# Designing a minibinder against a Saccharopolyspora antitermination regulator

A tryptophan on one of the target's helices was the landmark of this site, lying between a largely nonpolar helical face and a stretch of strand and loop. The target was a transcription antitermination regulator from Saccharopolyspora, possibly just one domain of it, and the binder was a 73-residue, two-helix minibinder.

Target sequence: MGRLRDSADEFAFTMAEVARELMQARTVTETLVRVSQLCVETVPGCDHAGVLLVRGEQVQTLASTSQLVVDSDRAQGELREGPCYDAARDATWFRVVHMGAEKRWPRYAPRARELGIGAMMGFQLFTDSDQLGALDMYADQPYGFTAMSEQLAWIFASHATVAVAASRAGDQLRLSE

Starting binder: MNFEKLKLDLLIANLRKAHTAIFEFFFKYASNSGGDDGDEDDEEFSKELSKLIKKIRKETKKVFKARKKIKKQ

A model of the two together, with the target as the first chain:
Amino acid sequence: MGRLRDSADEFAFTMAEVARELMQARTVTETLVRVSQLCVETVPGCDHAGVLLVRGEQVQTLASTSQLVVDSDRAQGELREGPCYDAARDATWFRVVHMGAEKRWPRYAPRARELGIGAMMGFQLFTDSDQLGALDMYADQPYGFTAMSEQLAWIFASHATVAVAASRAGDQLRLSE
Amino acid sequence: MNFEKLKLDLLIANLRKAHTAIFEFFFKYASNSGGDDGDEDDEEFSKELSKLIKKIRKETKKVFKARKKIKKQ
Repeated sequence: MGRLRDSADEFAFTMAEVARELMQARTVTETLVRVSQLCVETVPGCDHAGVLLVRGEQVQTLASTSQLVVDSDRAQGELREGPCYDAARDATWFRVVHMGAEKRWPRYAPRARELGIGAMMGFQLFTDSDQLGALDMYADQPYGFTAMSEQLAWIFASHATVAVAASRAGDQLRLSE
Repeated sequence: MNFEKLKLDLLIANLRKAHTAIFEFFFKYASNSGGDDGDEDDEEFSKELSKLIKKIRKETKKVFKARKKIKKQ
């Protein structure tokens, strides 16, 4: 009873601080970095986070909280297999509850396990004619993410989606309002 | 002229409104939190949070579909 109330109060305070952080003016690059950091700080089970860019078949890390994120992105690019290439899935997001049981990516999943990834969530931020961007979150432990983790991740993914969209429009509409 | 781009801009604005709504929700709850009837407040908090997140998911999917349509061109 008191434990649940204390957790709700702490959560609300934390998310109000997150909202203030996300409302600050930043470049798109700074925003992606800060979003990644906030995912690790606030999403239950999130040990690593980052943003990748797929251009053609090449994968580039745009933001990361650790070397694990960079290594995961590189593995997908080297294998030409991974969540960032799956055009057949639901276009907005995916979840891996247990990397050891993951069968959608039979070459990437073992490589991800070698990197210490137990669970993963990813969210498409945008798809252009030649580019795709995604926010990815990683847990060291299988089953590391909860239902609350999913809910919070949508706040961060959607914010990053807007920030990227505004930046591309800003280049053409950067006429200062 | 590209009214597909204009539609995308409108959908992005709708997603921004969804963010504003959930940010304002967090500010309101954090400023109003006390000890007056915490169990009822926690239940309403969770219900409203879920509703706002469903809206964010819906608006995000609209932006993605609209952007994907432009990509096919």

All structures here were computed, and every statement about binding came from a prediction of the interface rather than a measurement. Each design was built on the running best and compared with it. Mutations always refer to the binder.

## The edges of the site

K71S was expected to leave affinity about unchanged. Near the end of the binder's second helix, the lysine had only grazed target T127, D128 and S129. Serine hydrogen-bonded to the T127 backbone and rested against D128, with no evident benefit, so the starting design remained the running best.

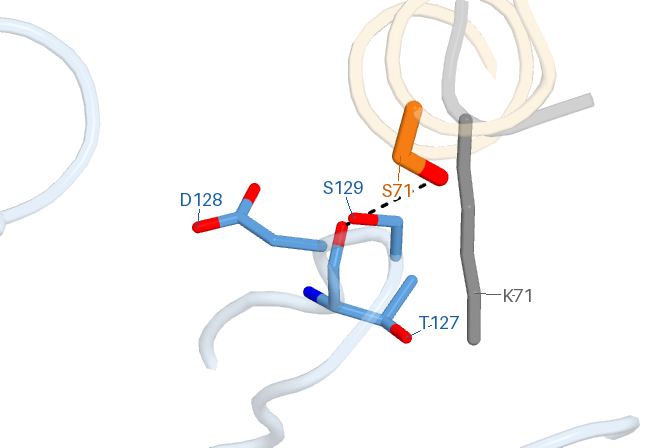
K71S beside target T127, D128 and S129, with the old side chain gray, the new one orange and target residues blue. In every panel, a dashed line is a polar contact in that particular model; the discussion ignores those that don't recur across predictions.

A30W, on the first helix, was predicted to reduce affinity. Tryptophan packed against target A12 and F13, where alanine had hardly reached the surface. However, binder F23 and F27 both lost target M23, suggesting that the extra bulk disturbed packing farther along the helix.

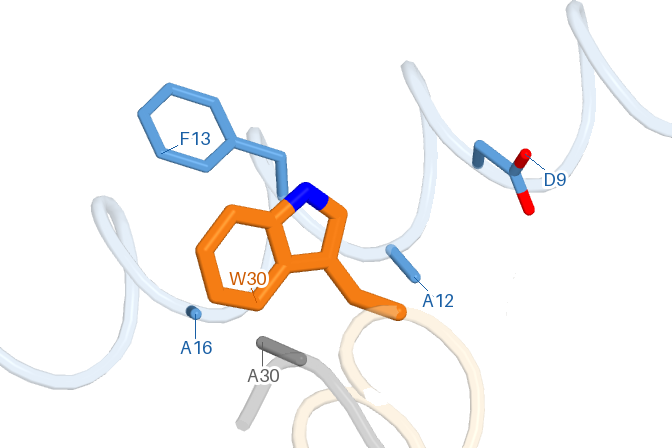
A30W with target D9, A12, F13 and A16.

## The helical face and the tryptophan

For I12L+D39N+T60D+F64L, the expectation was a large drop in affinity. The binder shifted, and positions 12 and 39 let go of target A165 and M1. D60 kept the landmark tryptophan, target W154, and hydrogen-bonded to T92, while L64 traded target T92 and Q124 for A91. No single mutation could be blamed.

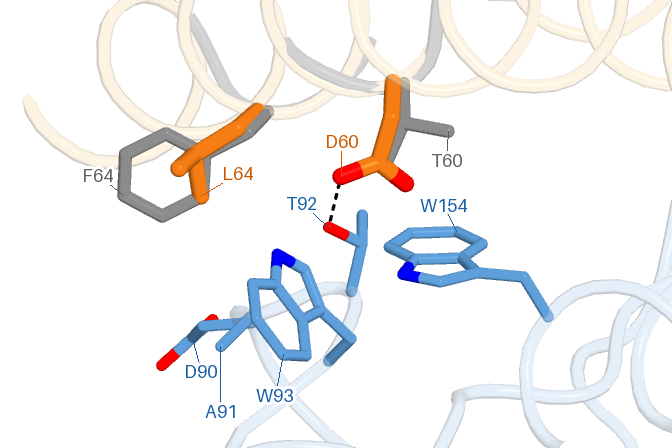
T60D and F64L with target A91, T92 and W154, the old binder laid onto the new pose.

R16D+F23K+Y29F+F45W was also expected to reduce affinity sharply. Binder F23 had covered target A19, L22 and M23, whereas lysine kept only A19, and a charge probably suited that greasy patch poorly. D16 nearly lost target V162, W45 left target F11 and A12 for M148, and F29 added target A8.

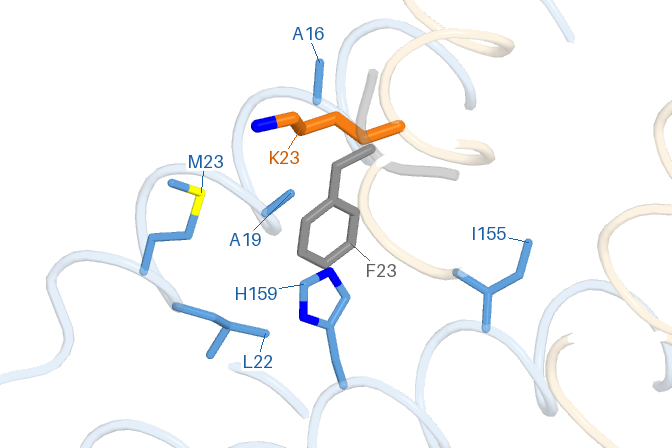
F23K with target A19, L22 and M23.

With F26L, predicted affinity fell steeply. This first-helix phenylalanine had bridged target M15 and I155, but leucine reached only M15. Binder F23 picked up I155 without rescuing the design. Being hydrophobic was apparently not enough here, and the ring's reach seemed to matter.

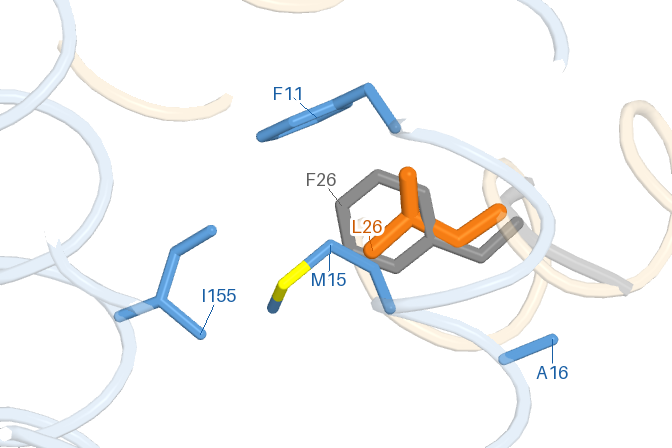
F26L with target F11, M15, A16 and I155.

T60H was expected to enhance affinity and became the running best. On the second helix, threonine had packed only against target W154. Histidine kept that contact, added target T92 and T161, and hydrogen-bonded to T161 and the Q124 backbone. Binder R67 also gained a bond to the target's L125 backbone. A ring that could both pack and hydrogen-bond plausibly suited this junction of helix and strand.

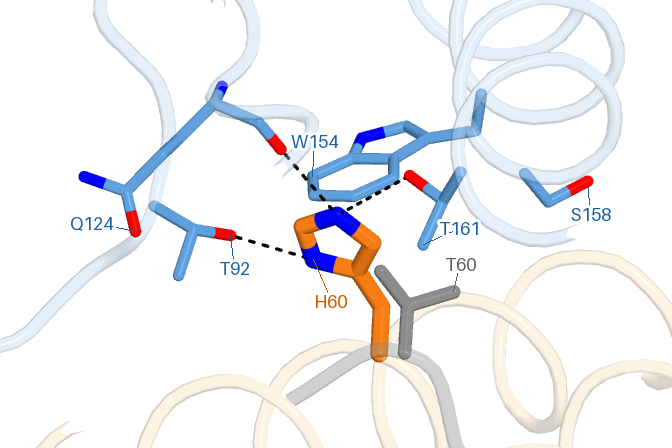
T60H with target T92, Q124, W154 and T161.

## The strand and the amino-terminal helix

S33R+D39N+S50A+R67F was predicted to reduce affinity. F67 still lay against target F126 and T127 but lacked arginine's bond to the L125 backbone, and A50 gave up serine's bond to target Q151. R33 packed on target D9, while N39 only brushed target R5. The lost hydrogen bonds may have outweighed the added packing.

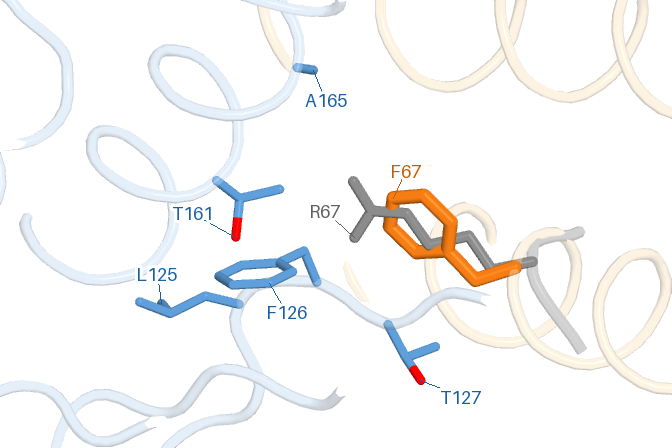
R67F with target L125, F126 and T127.

No real change in affinity was expected from D37S. This position, in the binder's connecting loop, went from skimming target R5 to skimming D9. It seemed too peripheral to matter much, and the mutation was not kept.

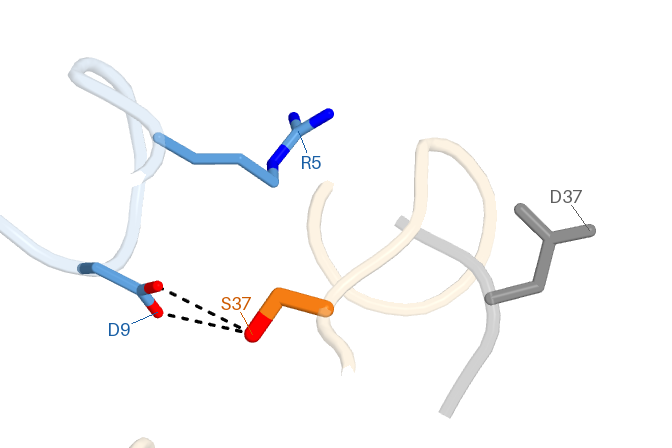
D37S near target R5 and D9, the old binder laid onto the new pose.

I12Y+D42E+L49I+R57A brought a large reduction in expected affinity. I49 lost leucine's contact with target F11, and position 42 moved from target R5 to L4. Y12 and A57 kept their target partners, A165 and W154, but binder R67 lost target F126 and its bond to L125. The damage could not be traced to one mutation.

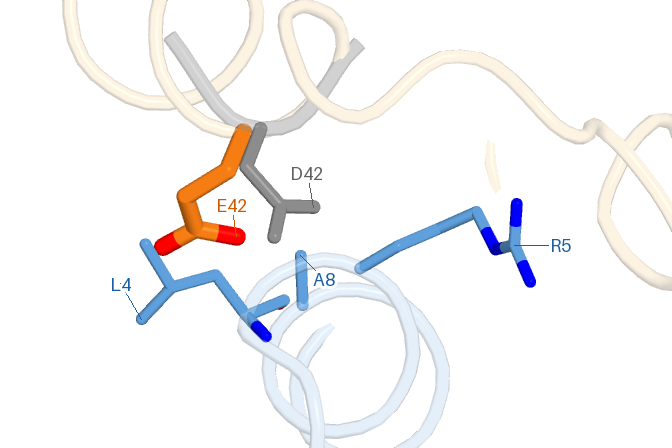
D42E with target L4, R5 and A8.

F64L, this time alone, left predicted affinity about level and was not adopted. Leucine retained target T92 and Q124 and exchanged T127 for L125 and F126. Unlike position 26, this spot apparently accepted a smaller hydrophobic side chain.

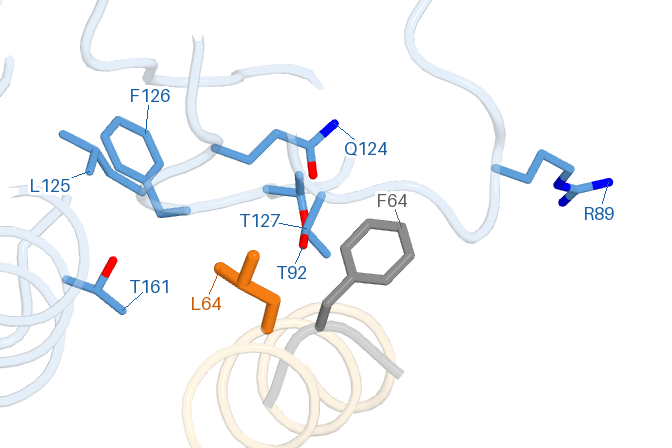
F64L with target T92, Q124, L125, F126 and T127.

## Across both binder helices

F23D+D42Q+K61Q+K71S was expected to lower affinity. Like lysine earlier, aspartate at 23 held target A19 but lost L22 and M23, again hinting that charge fitted badly there. S71 gave up a hydrogen bond to target T127, Q42 moved from target R5 to A8, and Q61 scarcely met the target.

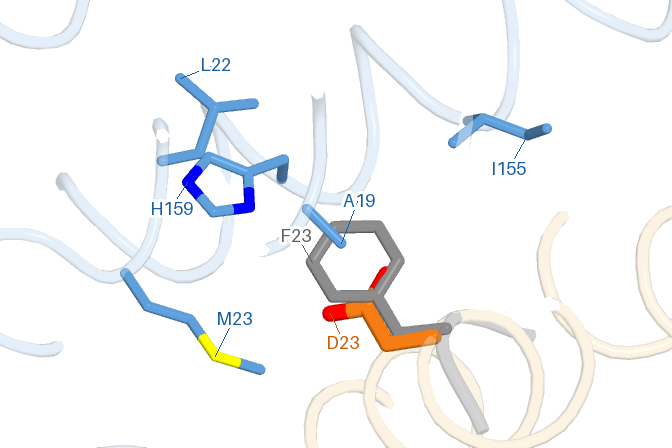
F23D with target A19, L22 and M23.

K5Y+F27V+D42Q+F64L was expected to make little difference to affinity, and the running best stood. Binder F27 had spanned target A16, A19, R20 and M23, while valine kept only A16. Q42 bonded to the target's R5 backbone, L64 held target T92 and Q124, and Y5 made only glancing contact. Either the ring at 27 was dispensable or other changes offset its loss.

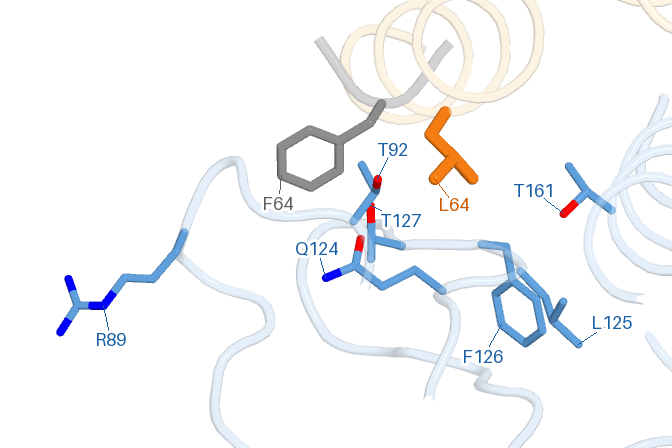
F64L with target T92, Q124, L125 and T127.

Expected affinity dropped drastically with L15Y+F26Q+D41E+K68R. No reliable binding arrangement emerged, so the new contacts were unknown. Previously, L15 had packed on target T161 and V162, and F26 on target F11, M15, A16 and I155. D41 had formed a salt bridge with target R5, and K68 had bonded to the target's R89 backbone. Given F26L, losing the ring was a reasonable suspect, though an unproven one.

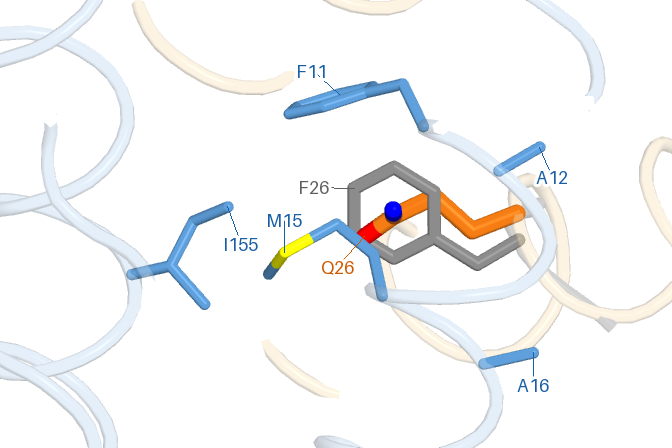
F26Q with target F11, M15, A16 and I155, the variant laid onto the earlier design's pose.

I22T+G35N+G38V+I53V was predicted to enhance affinity, and all four mutations joined T60H in the running best. The smaller T22 and V53 preserved their packing, T22 on target I155 and V53 on target Q151, W154 and I155. V38 packed on target R5, which glycine had barely reached, while N35 had no lasting contact. Binder I56 gained target I155, and binder H19 hydrogen-bonded to target S158. Trimming may have let the helices settle more snugly, but the credit belonged to the set.

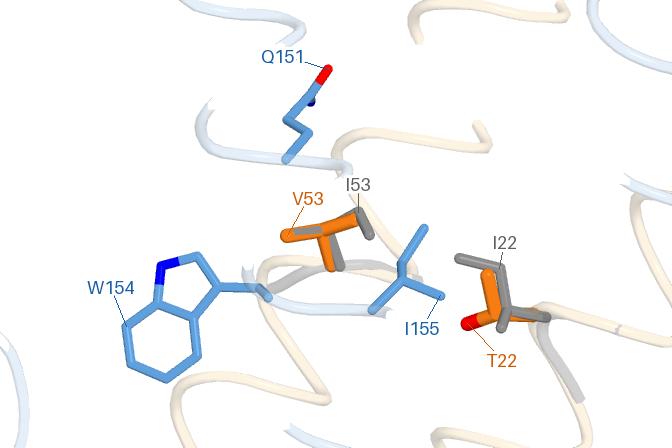
I53V and I22T with target Q151, W154 and I155.

L15S+Y29V+I56L+K71S was expected to reduce affinity greatly. Serine at 15 largely gave up leucine's packing on target T161 and V162. V29 lost the hydrogen bond to target D9, L56 kept target I155 but lost W154 and S158, and S71 retained only target S129. Contacts thinned on both helices, which probably added up.

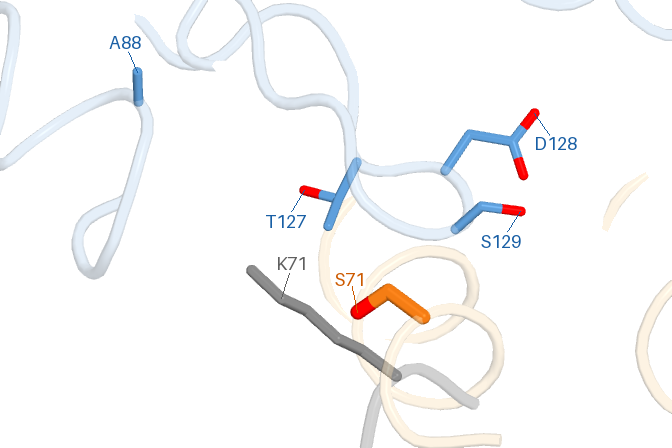
K71S with target T127, D128 and S129.

## Beside the tryptophan and along the loops

With R57K, affinity was expected to stay much the same, and the mutation was not kept. Lysine packed on target W154 as arginine had and added a salt bridge to target E150. Such pairs often yield little when they must compete with water, which may have applied here.

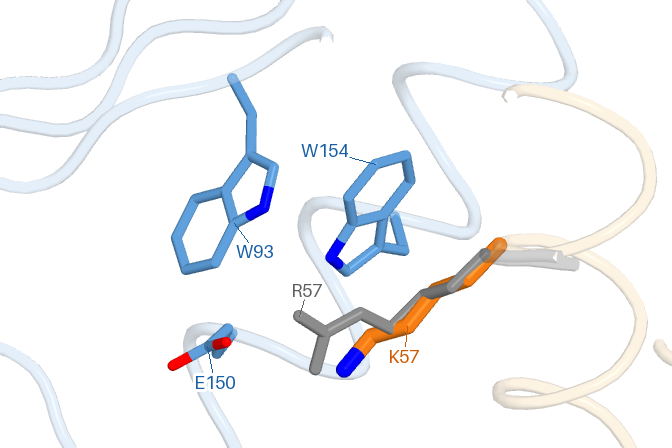
R57K with target W93, E150 and W154.

F27M+V53L+F64W+K71F lowered the predicted affinity. M27 lost target R20 and M23, L53 lost target W154, and F71 gave up the hydrogen bond to target T127. W64 bonded to target Q124 and reached F126, but the combination as a whole did not benefit.

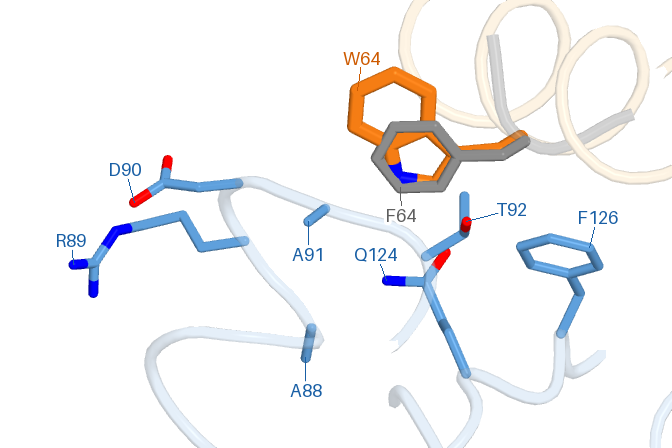
F64W with target T92, Q124 and F126.

## What this target wanted

The overall best design was I22T+G35N+G38V+I53V+T60H. It had a confidently modelled interface and was expected to bind more tightly than the start.

Final binder: MNFEKLKLDLLIANLRKAHTATFEFFFKYASNSGNDDVDEDDEEFSKELSKLVKKIRKEHKKVFKARKKIKKQ

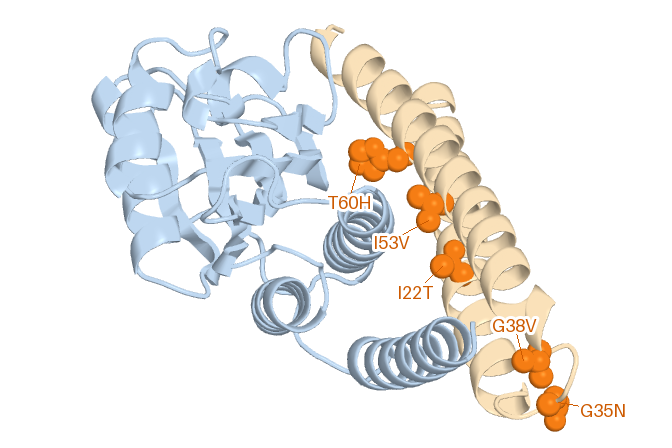
The final complex, with the target pale blue, the binder pale orange and side chains that differ from the start as orange spheres.

The predictions favored two features most clearly, each tested alone: phenylalanine at binder position 26, bridging target M15 and I155, and histidine at 60, packing on target W154 while bonding to the Q124 backbone.

Combined mutations gave weaker support to the rest. The favored pattern had F23 over target A19, L22 and M23, and L15 against target T161 and V162. Compact T22 and V53 sat alongside I56 around target I155, with V38 against target R5. Binder H19, Y29, S50 and R67 supplied hydrogen bonds to the target. Position 64 accepted phenylalanine or leucine, 57 accepted arginine or lysine, and 37 and 71 each tolerated serine.

The predictions argued against shrinking position 26 or putting tryptophan at 30 and, less firmly, against charge at 23 or replacing leucine at 15. An extra hydrogen bond or salt bridge at the rim did not by itself raise expected affinity.